# Reading a minibinder's interface with pyridoxal phosphate homeostasis protein

The starting design is a 79-residue minibinder with three helices. Its first helix lies across several target loops, its second reaches the start of a target helix, and its third adds a hydrogen bond. The target is pyridoxal phosphate homeostasis protein from Burkholderiales, possibly just one domain of it.

Target: MSIAQHLEEVRQRIAQAAQSASRDLASVKLLAVSKTFPADDVRAAFEAGQRAFGENYVQEGIAKIAALADLRSQIEWHFIGPLQSNKTKLVAEQFDWVHSIDRLKIAERLSAQRPEGARPLNVCVQVNMSGEASKSGVEPHDAAALAHAVAALPGLRLRGLMSIPEPAGTLDAQRAPHARLRELMDALRADGLDIDTLSMGMSADLEAAVLEGATLLRIGTAIFGKRTYTH

Starting design: MDFDFFNPDLDPDQRYLAETLLEFREDFLEEVRARGLGRRGRRRLLRQMMRDIRREFDDPSDEEREIVRRFRREMERLV

The predicted pose of the binder on its target:
């Protein structure tokens, strides 16, 4: 099955989820997660209509952006993986979005390193919904302070929140962490932040995320398939 | 090296490195399962993955090198 056929199937699944949730389909965007897939696969998805791609690894992402420079003005590149402070310059120069901000110092570096005259870098604050301190993301009780601090930084545009909750086996269990992230975003908006993005939901919990108000779904292997190795 | 890999003494950048290595590990395990790789295929995939990791983490500190060495030892157990 081609990338174009996989992409259509994913889009139909999203459309069904949006209809079941009584949501406008335009309110739910697809982010095609292209980590571990070559630039030619991104190009195939682009030719099938996909315009937003997510990358987890800085150097791989930069190489893919360079390989697809002819499409740069038509592709929205999202960085969604952990971001070390010594990599922030590359990301601030090359990407359109960063979802993974969980410390003020990373946001401050991205702000300082965003080129003059570039459009603001769109950013999300990543929130740890697991309750385990060892997991990525800012703790929920600290998220408001971080979001307000990030929103004040020049060169960045705070768009909302991101989470990667633990896998869960039932719809109700899948929905719970998504509901908590939405409630946190609602509280931040009531507190004056002009934000519009809930980056949450992947293949396994797509329907749960849409039911709880996800605006950006992160889908990978369901679009690109499994890598094929030839010697 | 389960909990040692997520040692609470890691500074934030070391934690980001460790999290990225765990993403590489999950990608490795998914590929092994999906393709039904035998020992020779797993070794080849591990070598490729370690090259990709070195590309991602140029000019690492001594502490970062040790984290990557521990990760490699753990991955060798999977091949």

All structures and binding effects here are computed, not measured, and may be mistaken. Each variant is built from and compared with the parent, the best design so far. Swaps are always in the binder.

## Contacts across the helices

Q: Binder F24 rests on target Y57, D27 pairs with target K35, A34 touches target K226, and E56 hydrogen-bonds to the target backbone at V58, Q59 and E60. What do F24→M, D27→L, A34→Q and E56→F do together?

A: Predicted affinity decreases sharply, and no reliable placement emerges. Losing two anchoring carboxylates is a plausible cause, though no swap is isolated.

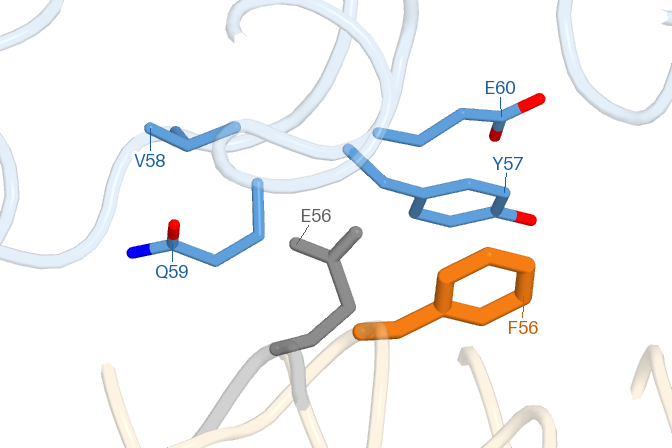
The E56→F swap beside target Y57, V58, Q59 and E60, with the old side chain gray, the new one orange and target residues blue. These views use one predicted model apiece and draw its polar contacts as dashes; a bond that most other predictions lack is treated as absent in the text.

Q: Binder D13 hydrogen-bonds to target Q84 and S85, and E64 to the same Q84. Binder R35 and R55 touch target Y229 and Q59, respectively. How does D13→T with R35→Y, R55→T and E64→H fare?

A: It comes out far behind in the prediction, with its position uncertain. Disturbed hydrogen bonding around target Q84 and S85 may contribute.

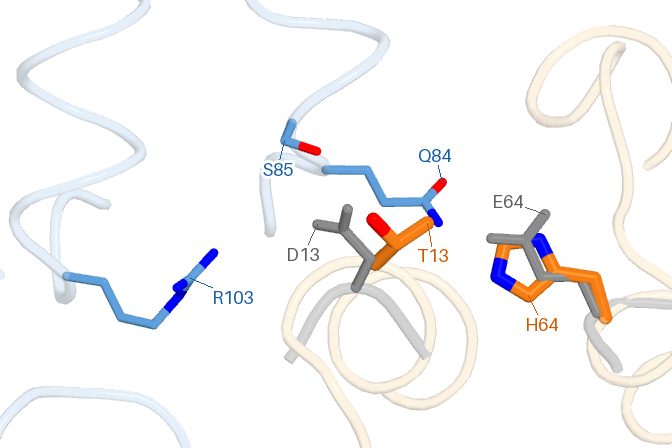
D13→T and E64→H near target Q84, S85 and R103, with the variant laid onto the parent's pose.

Q: Binder D52, in helix 2, has no lasting contact with the target. What follows from D52→M?

A: Predicted affinity increases, and this variant becomes the parent. The methionine lies against target Y57, E60 and Y229, and binder D27 and E30 gain salt bridges to target R227. A flexible, nonpolar chain probably suits the two aromatic rings, and it removes a negative charge near target E60.

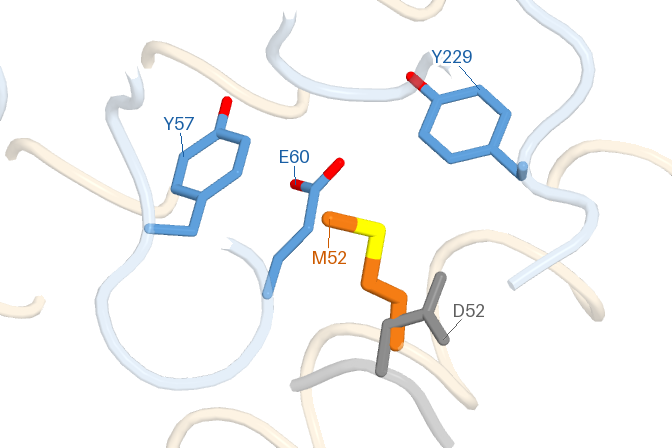
D52→M with target Y57, E60 and Y229.

Q: Binder Y16 lies along target P82 to Q84 and hydrogen-bonds to target D102, while F28 grazes target Y229. Binder D27 pairs with target K35 and R227, and E56 holds the target backbone. What about Y16→W, D27→G, F28→R and E56→W?

A: This is expected to be a much weaker binder, and it finds no dependable pose. Both carboxylates are again missing, although the added bulk could also matter.

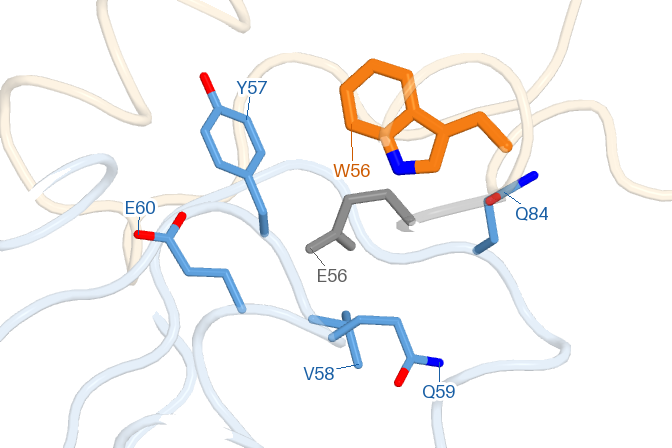
E56→W near target Y57 to E60 and Q84, with the variant laid onto the parent's pose.

## Helix 1 and its neighbours

Q: Binder Y16 also touches target R103 and I106. What happens with Y16→H alone?

A: Predicted binding is essentially unchanged, so the parent stays. Histidine keeps the hydrogen bond to target D102 and adds one to the backbone of target L83, while the salt bridges to target R227 disappear. A smaller polar ring apparently serves about as well.

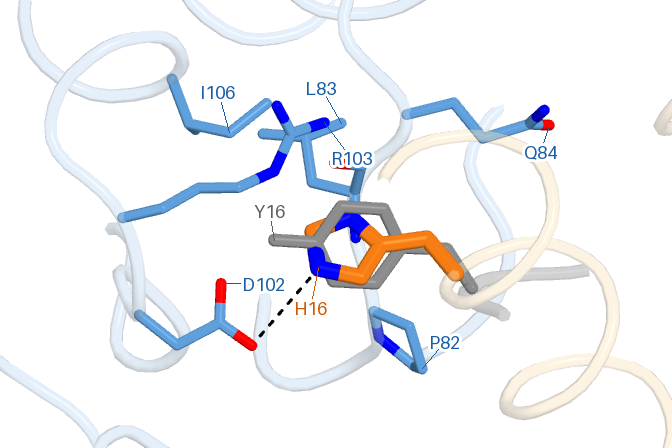
Y16→H among target P82, L83, Q84, D102, R103 and I106.

Q: Binder F3 touches target S134, T20 rests on target Y57, A34 skims target K226, and E56 bonds to the target backbone. What results from F3→H, T20→W, A34→Q and E56→L?

A: The variant is far inferior by the score and cannot be placed with confidence. Leucine's side chain accepts no hydrogen bonds, and tryptophan may crowd target Y57, but these effects cannot be separated.

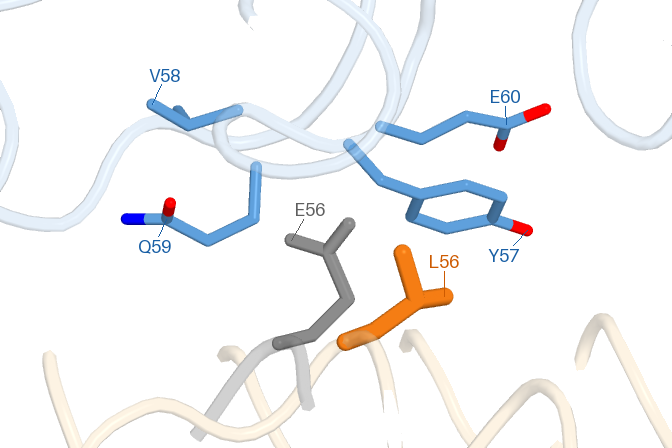
E56→L beside target Y57, V58, Q59 and E60.

Q: Binder T20 and D27 both contact target Y57, E31 hydrogen-bonds to the backbone of target R227, and R51 has no regular partner. How do T20→P, D27→E, E31→G and R51→I fare?

A: Predicted binding is greatly reduced, with no trustworthy pose. Proline and glycine both tend to destabilize helices, so helix 1 itself may suffer.

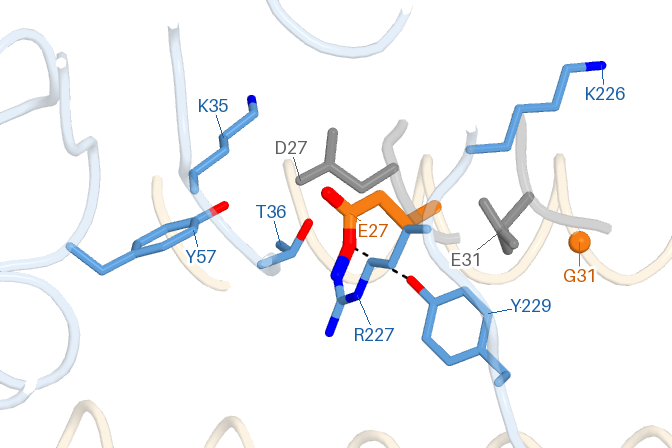
D27→E and E31→G near target K35, T36, Y57, K226, R227 and Y229.

Q: Binder A34 only just reaches target K226. What does A34→G do?

A: The prediction is about level, and the parent is kept. Glycine makes no persistent contact, suggesting that the methyl group contributes little.

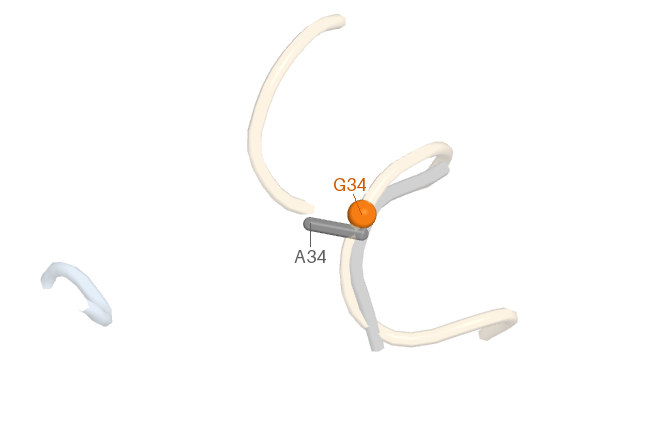
A34→G, with no target residue close enough to be drawn.

Q: Binder E23 hydrogen-bonds to target N56 and lies against target Y57. What is the effect of E23→R?

A: Predicted affinity decreases steeply. Arginine finds no stable partner, and binder D27 no longer packs against target K35. A long, positive side chain probably cannot replace a hydrogen-bond acceptor this near a lysine.

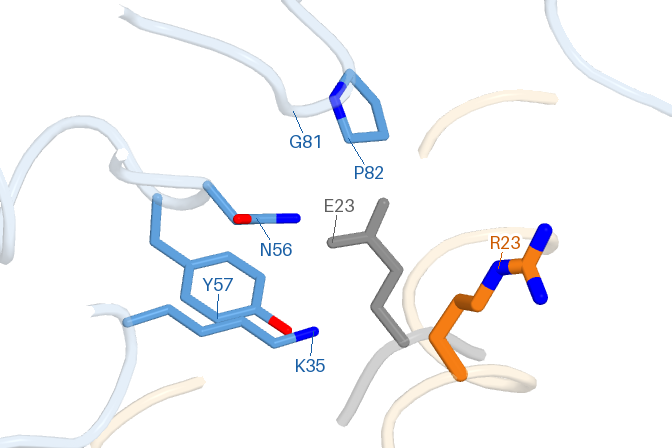
E23→R near target K35, N56, Y57, G81 and P82.

Q: Binder P12 touches target R103, E19 hydrogen-bonds to target S136, M49 touches target Y229, and M52 meets target Y57, E60 and Y229. What comes of P12→Q, E19→Q, M49→I and M52→P?

A: The variant comes out behind in the prediction. The pose shifts, and binder E23 loses target N56 and Y57, although Q19 keeps the bond to target S136 and adds one to the target's S134 backbone. Proline within helix 2 is one possible cause.

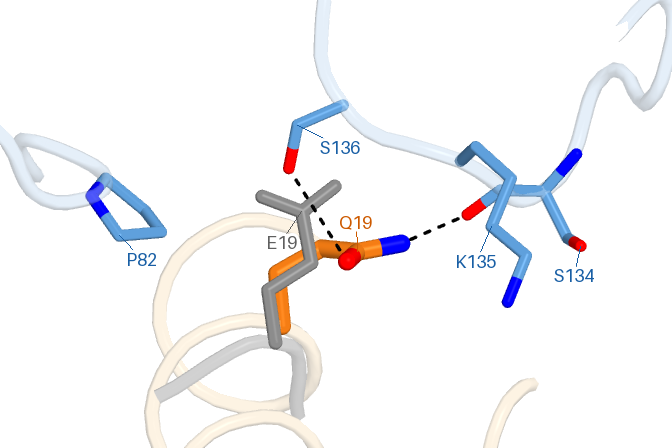
E19→Q with target P82, S134, K135 and S136.

## Around target Q84 and R103

Q: Binder P12 sits early in helix 1, against target R103. How does P12→E compare?

A: It is expected to be a weaker binder. Glutamate touches the arginine without forming a salt bridge, and binder D13 stops packing against target Q84. Proline's rigidity may help position that neighbour.

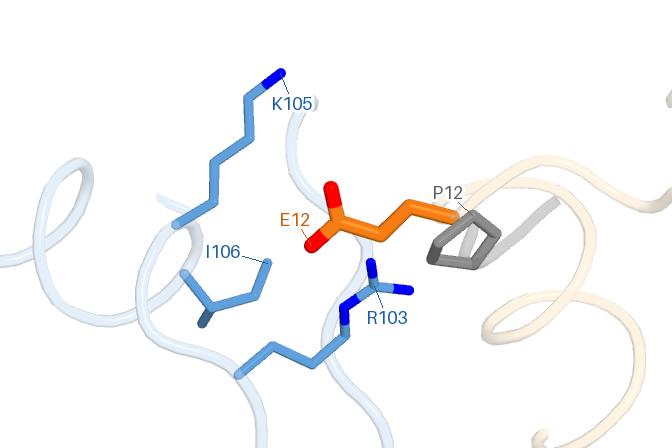
P12→E near target R103, K105 and I106.

Q: Binder F57, in the loop after helix 2, rests on target Q84. What does F57→L change?

A: Predicted affinity holds about steady, and the swap is not kept. Leucine loses the contact, so the ring seems to add little.

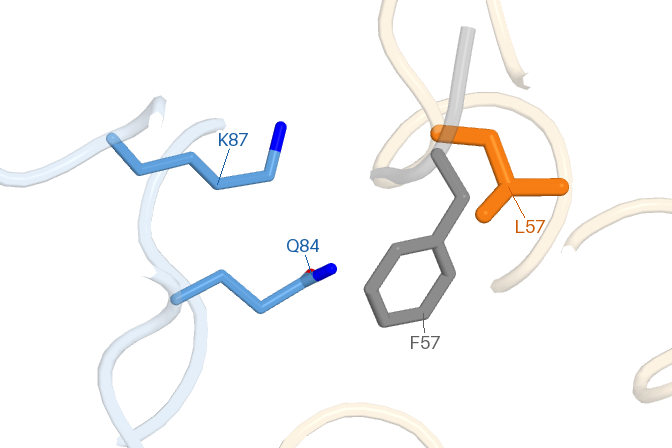
F57→L near target Q84 and K87.

Q: What if binder P12, against target R103, takes the swap P12→R?

A: Predicted binding is strongly reduced, even though binder D13 gains a salt bridge to target R103. The two arginines sit close together, so repulsion probably compounds the loss of proline.

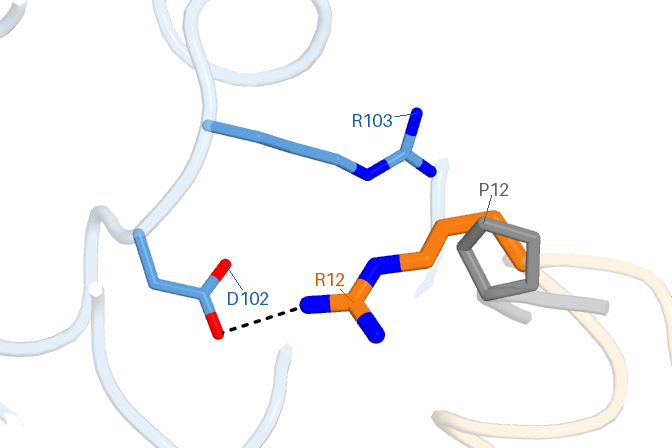
P12→R beside target D102 and R103.

## Helix 2, the following loop and helix 1

Q: Binder E30 contacts target T221 and R227, L45 touches target Y229, E56 bonds to the target backbone, and E64 to target Q84. How do E30→N, L45→A, E56→Q and E64→D fare?

A: They fall far behind in the prediction, leaving the pose unresolved. Glutamine resembles glutamate in shape, so charge may matter at binder position 56, but the other swaps cloud that inference.

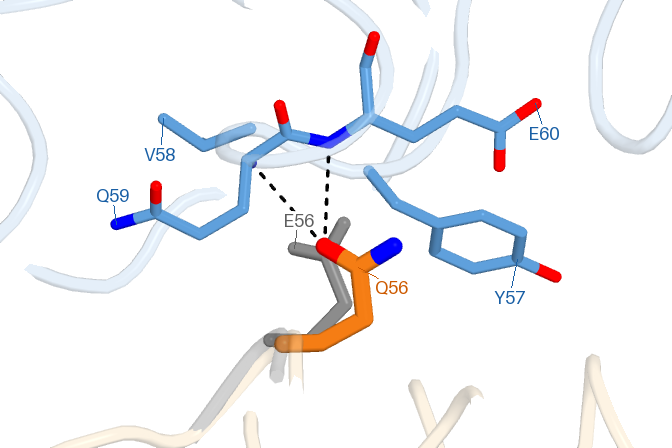
E56→Q beside target Y57, V58, Q59 and E60.

Q: In the parent, binder D58 only brushes target K87. What about D58→M?

A: The variant roughly ties by the score and is not carried forward. Methionine finds no lasting contact, so this position seems peripheral.

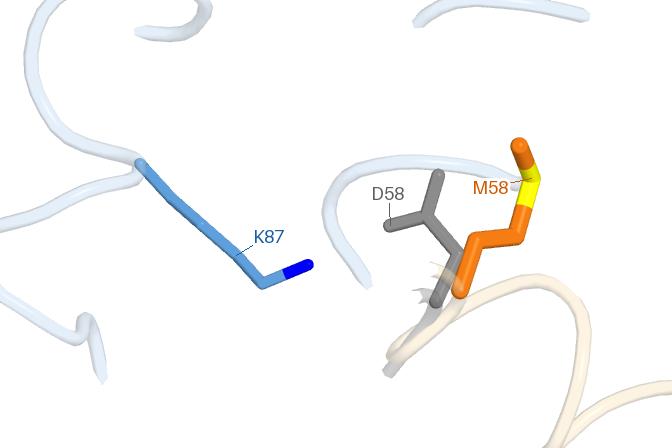
D58→M near target K87.

Q: Binder L17 lightly touches target Q84. What follows from L17→I?

A: Predicted binding is about the same, and the parent remains. Isoleucine packs against target Q84 while binder F57 lets go of it, perhaps an even trade.

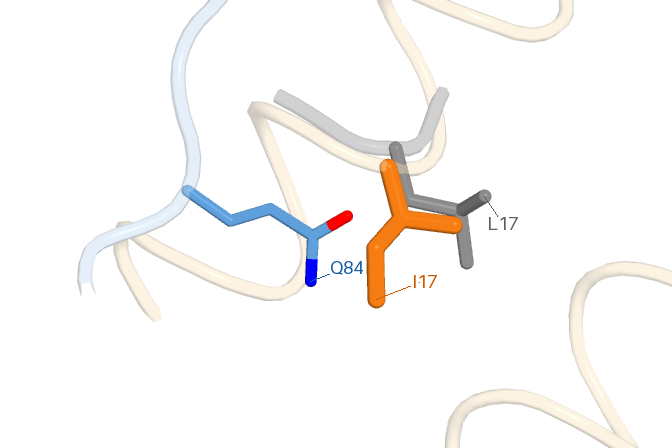
L17→I beside target Q84.

Q: Binder R35 touches target K226, M52 meets target Y57, E60 and Y229, E56 bonds to the target backbone, and F57 rests on target Q84. What do R35→E, M52→Y, E56→R and F57→W produce?

A: The result is expected to be a far weaker binder. Binder Y52 hydrogen-bonds to target E60, but R56 loses the backbone bonds and W57 loses its contact. Backbone NH groups at the start of a helix favor a carboxylate, so arginine is a likely contributor.

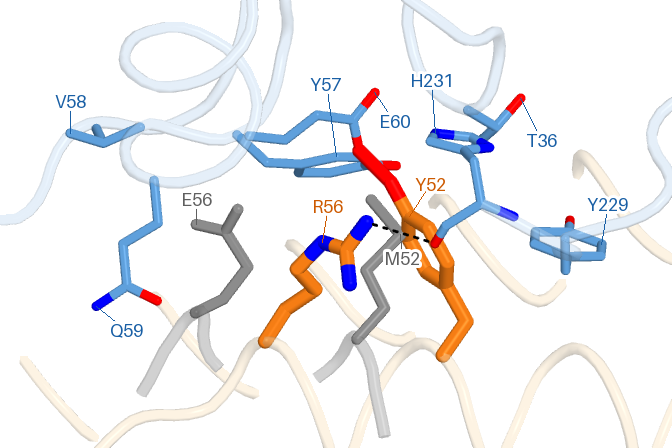
E56→R and M52→Y near target T36, Y57 to E60, Y229 and H231.

Q: Binder Y16 hydrogen-bonds to target D102 and E19 to target S136, while R35 touches target K226 and R55 grazes target Q59 and H231. How do Y16→D, E19→H, R35→N and R55→V fare?

A: Predicted binding is improved, and all four swaps are kept. Binder D16 and D13 form salt bridges with target R103, which may outweigh D16's closeness to the negative target D102. Binder H19 touches target P82 and K135 and bonds to the target's S134 backbone. Binder N35 stays on target K226, V55 packs against target Q59, and the salt bridges to target R227 are lost. No single swap can be credited.

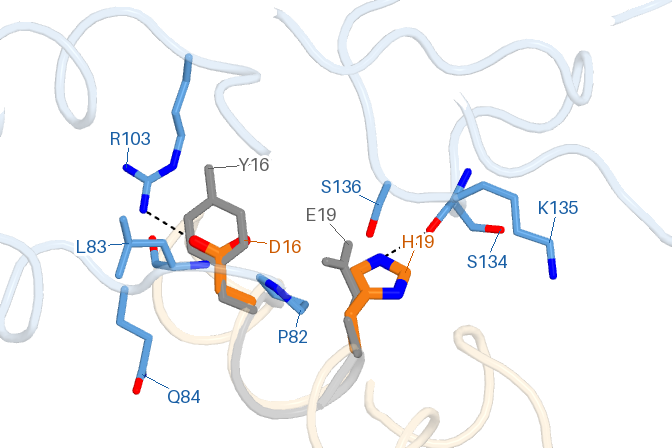
Y16→D and E19→H with target P82 to Q84, R103 and S134 to S136.

## The whole interface

The best design carries D52→M, Y16→D, E19→H, R35→N and R55→V. It comes out ahead of the start in the prediction, with a confidently modelled interface.

Final design: MDFDFFNPDLDPDQRDLAHTLLEFREDFLEEVRANGLGRRGRRRLLRQMMRMIRVEFDDPSDEEREIVRRFRREMERLV

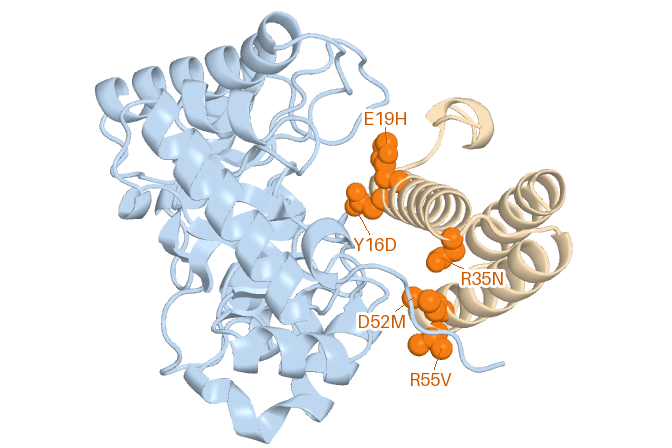
The whole final complex, with the target pale blue, the binder pale orange and side chains that differ from the start as orange spheres.

The predictions favor acidic binder residues at the polar anchors: D13 at target Q84 and S85, E23 at target N56, D27 at target K35 and Y57, and E56 at the target's V58 and Q59 backbone. Only E23 is tested alone. Every variant replacing D13, D27 or E56 falls far behind, but each carries other swaps too.

They also favor proline at binder position 12 and methionine over aspartate at 52, although M52 is not among the final model's steady contacts. Binder position 16 accepts tyrosine or histidine, and aspartate appears there alongside H19, N35 and V55 in the best combination. Binder positions 17, 34, 57 and 58 tolerate the single swaps tried.

The predictions argue against arginine at binder positions 12 and 23 and, less directly, against proline in mid-helix or any of the tested replacements for binder E56.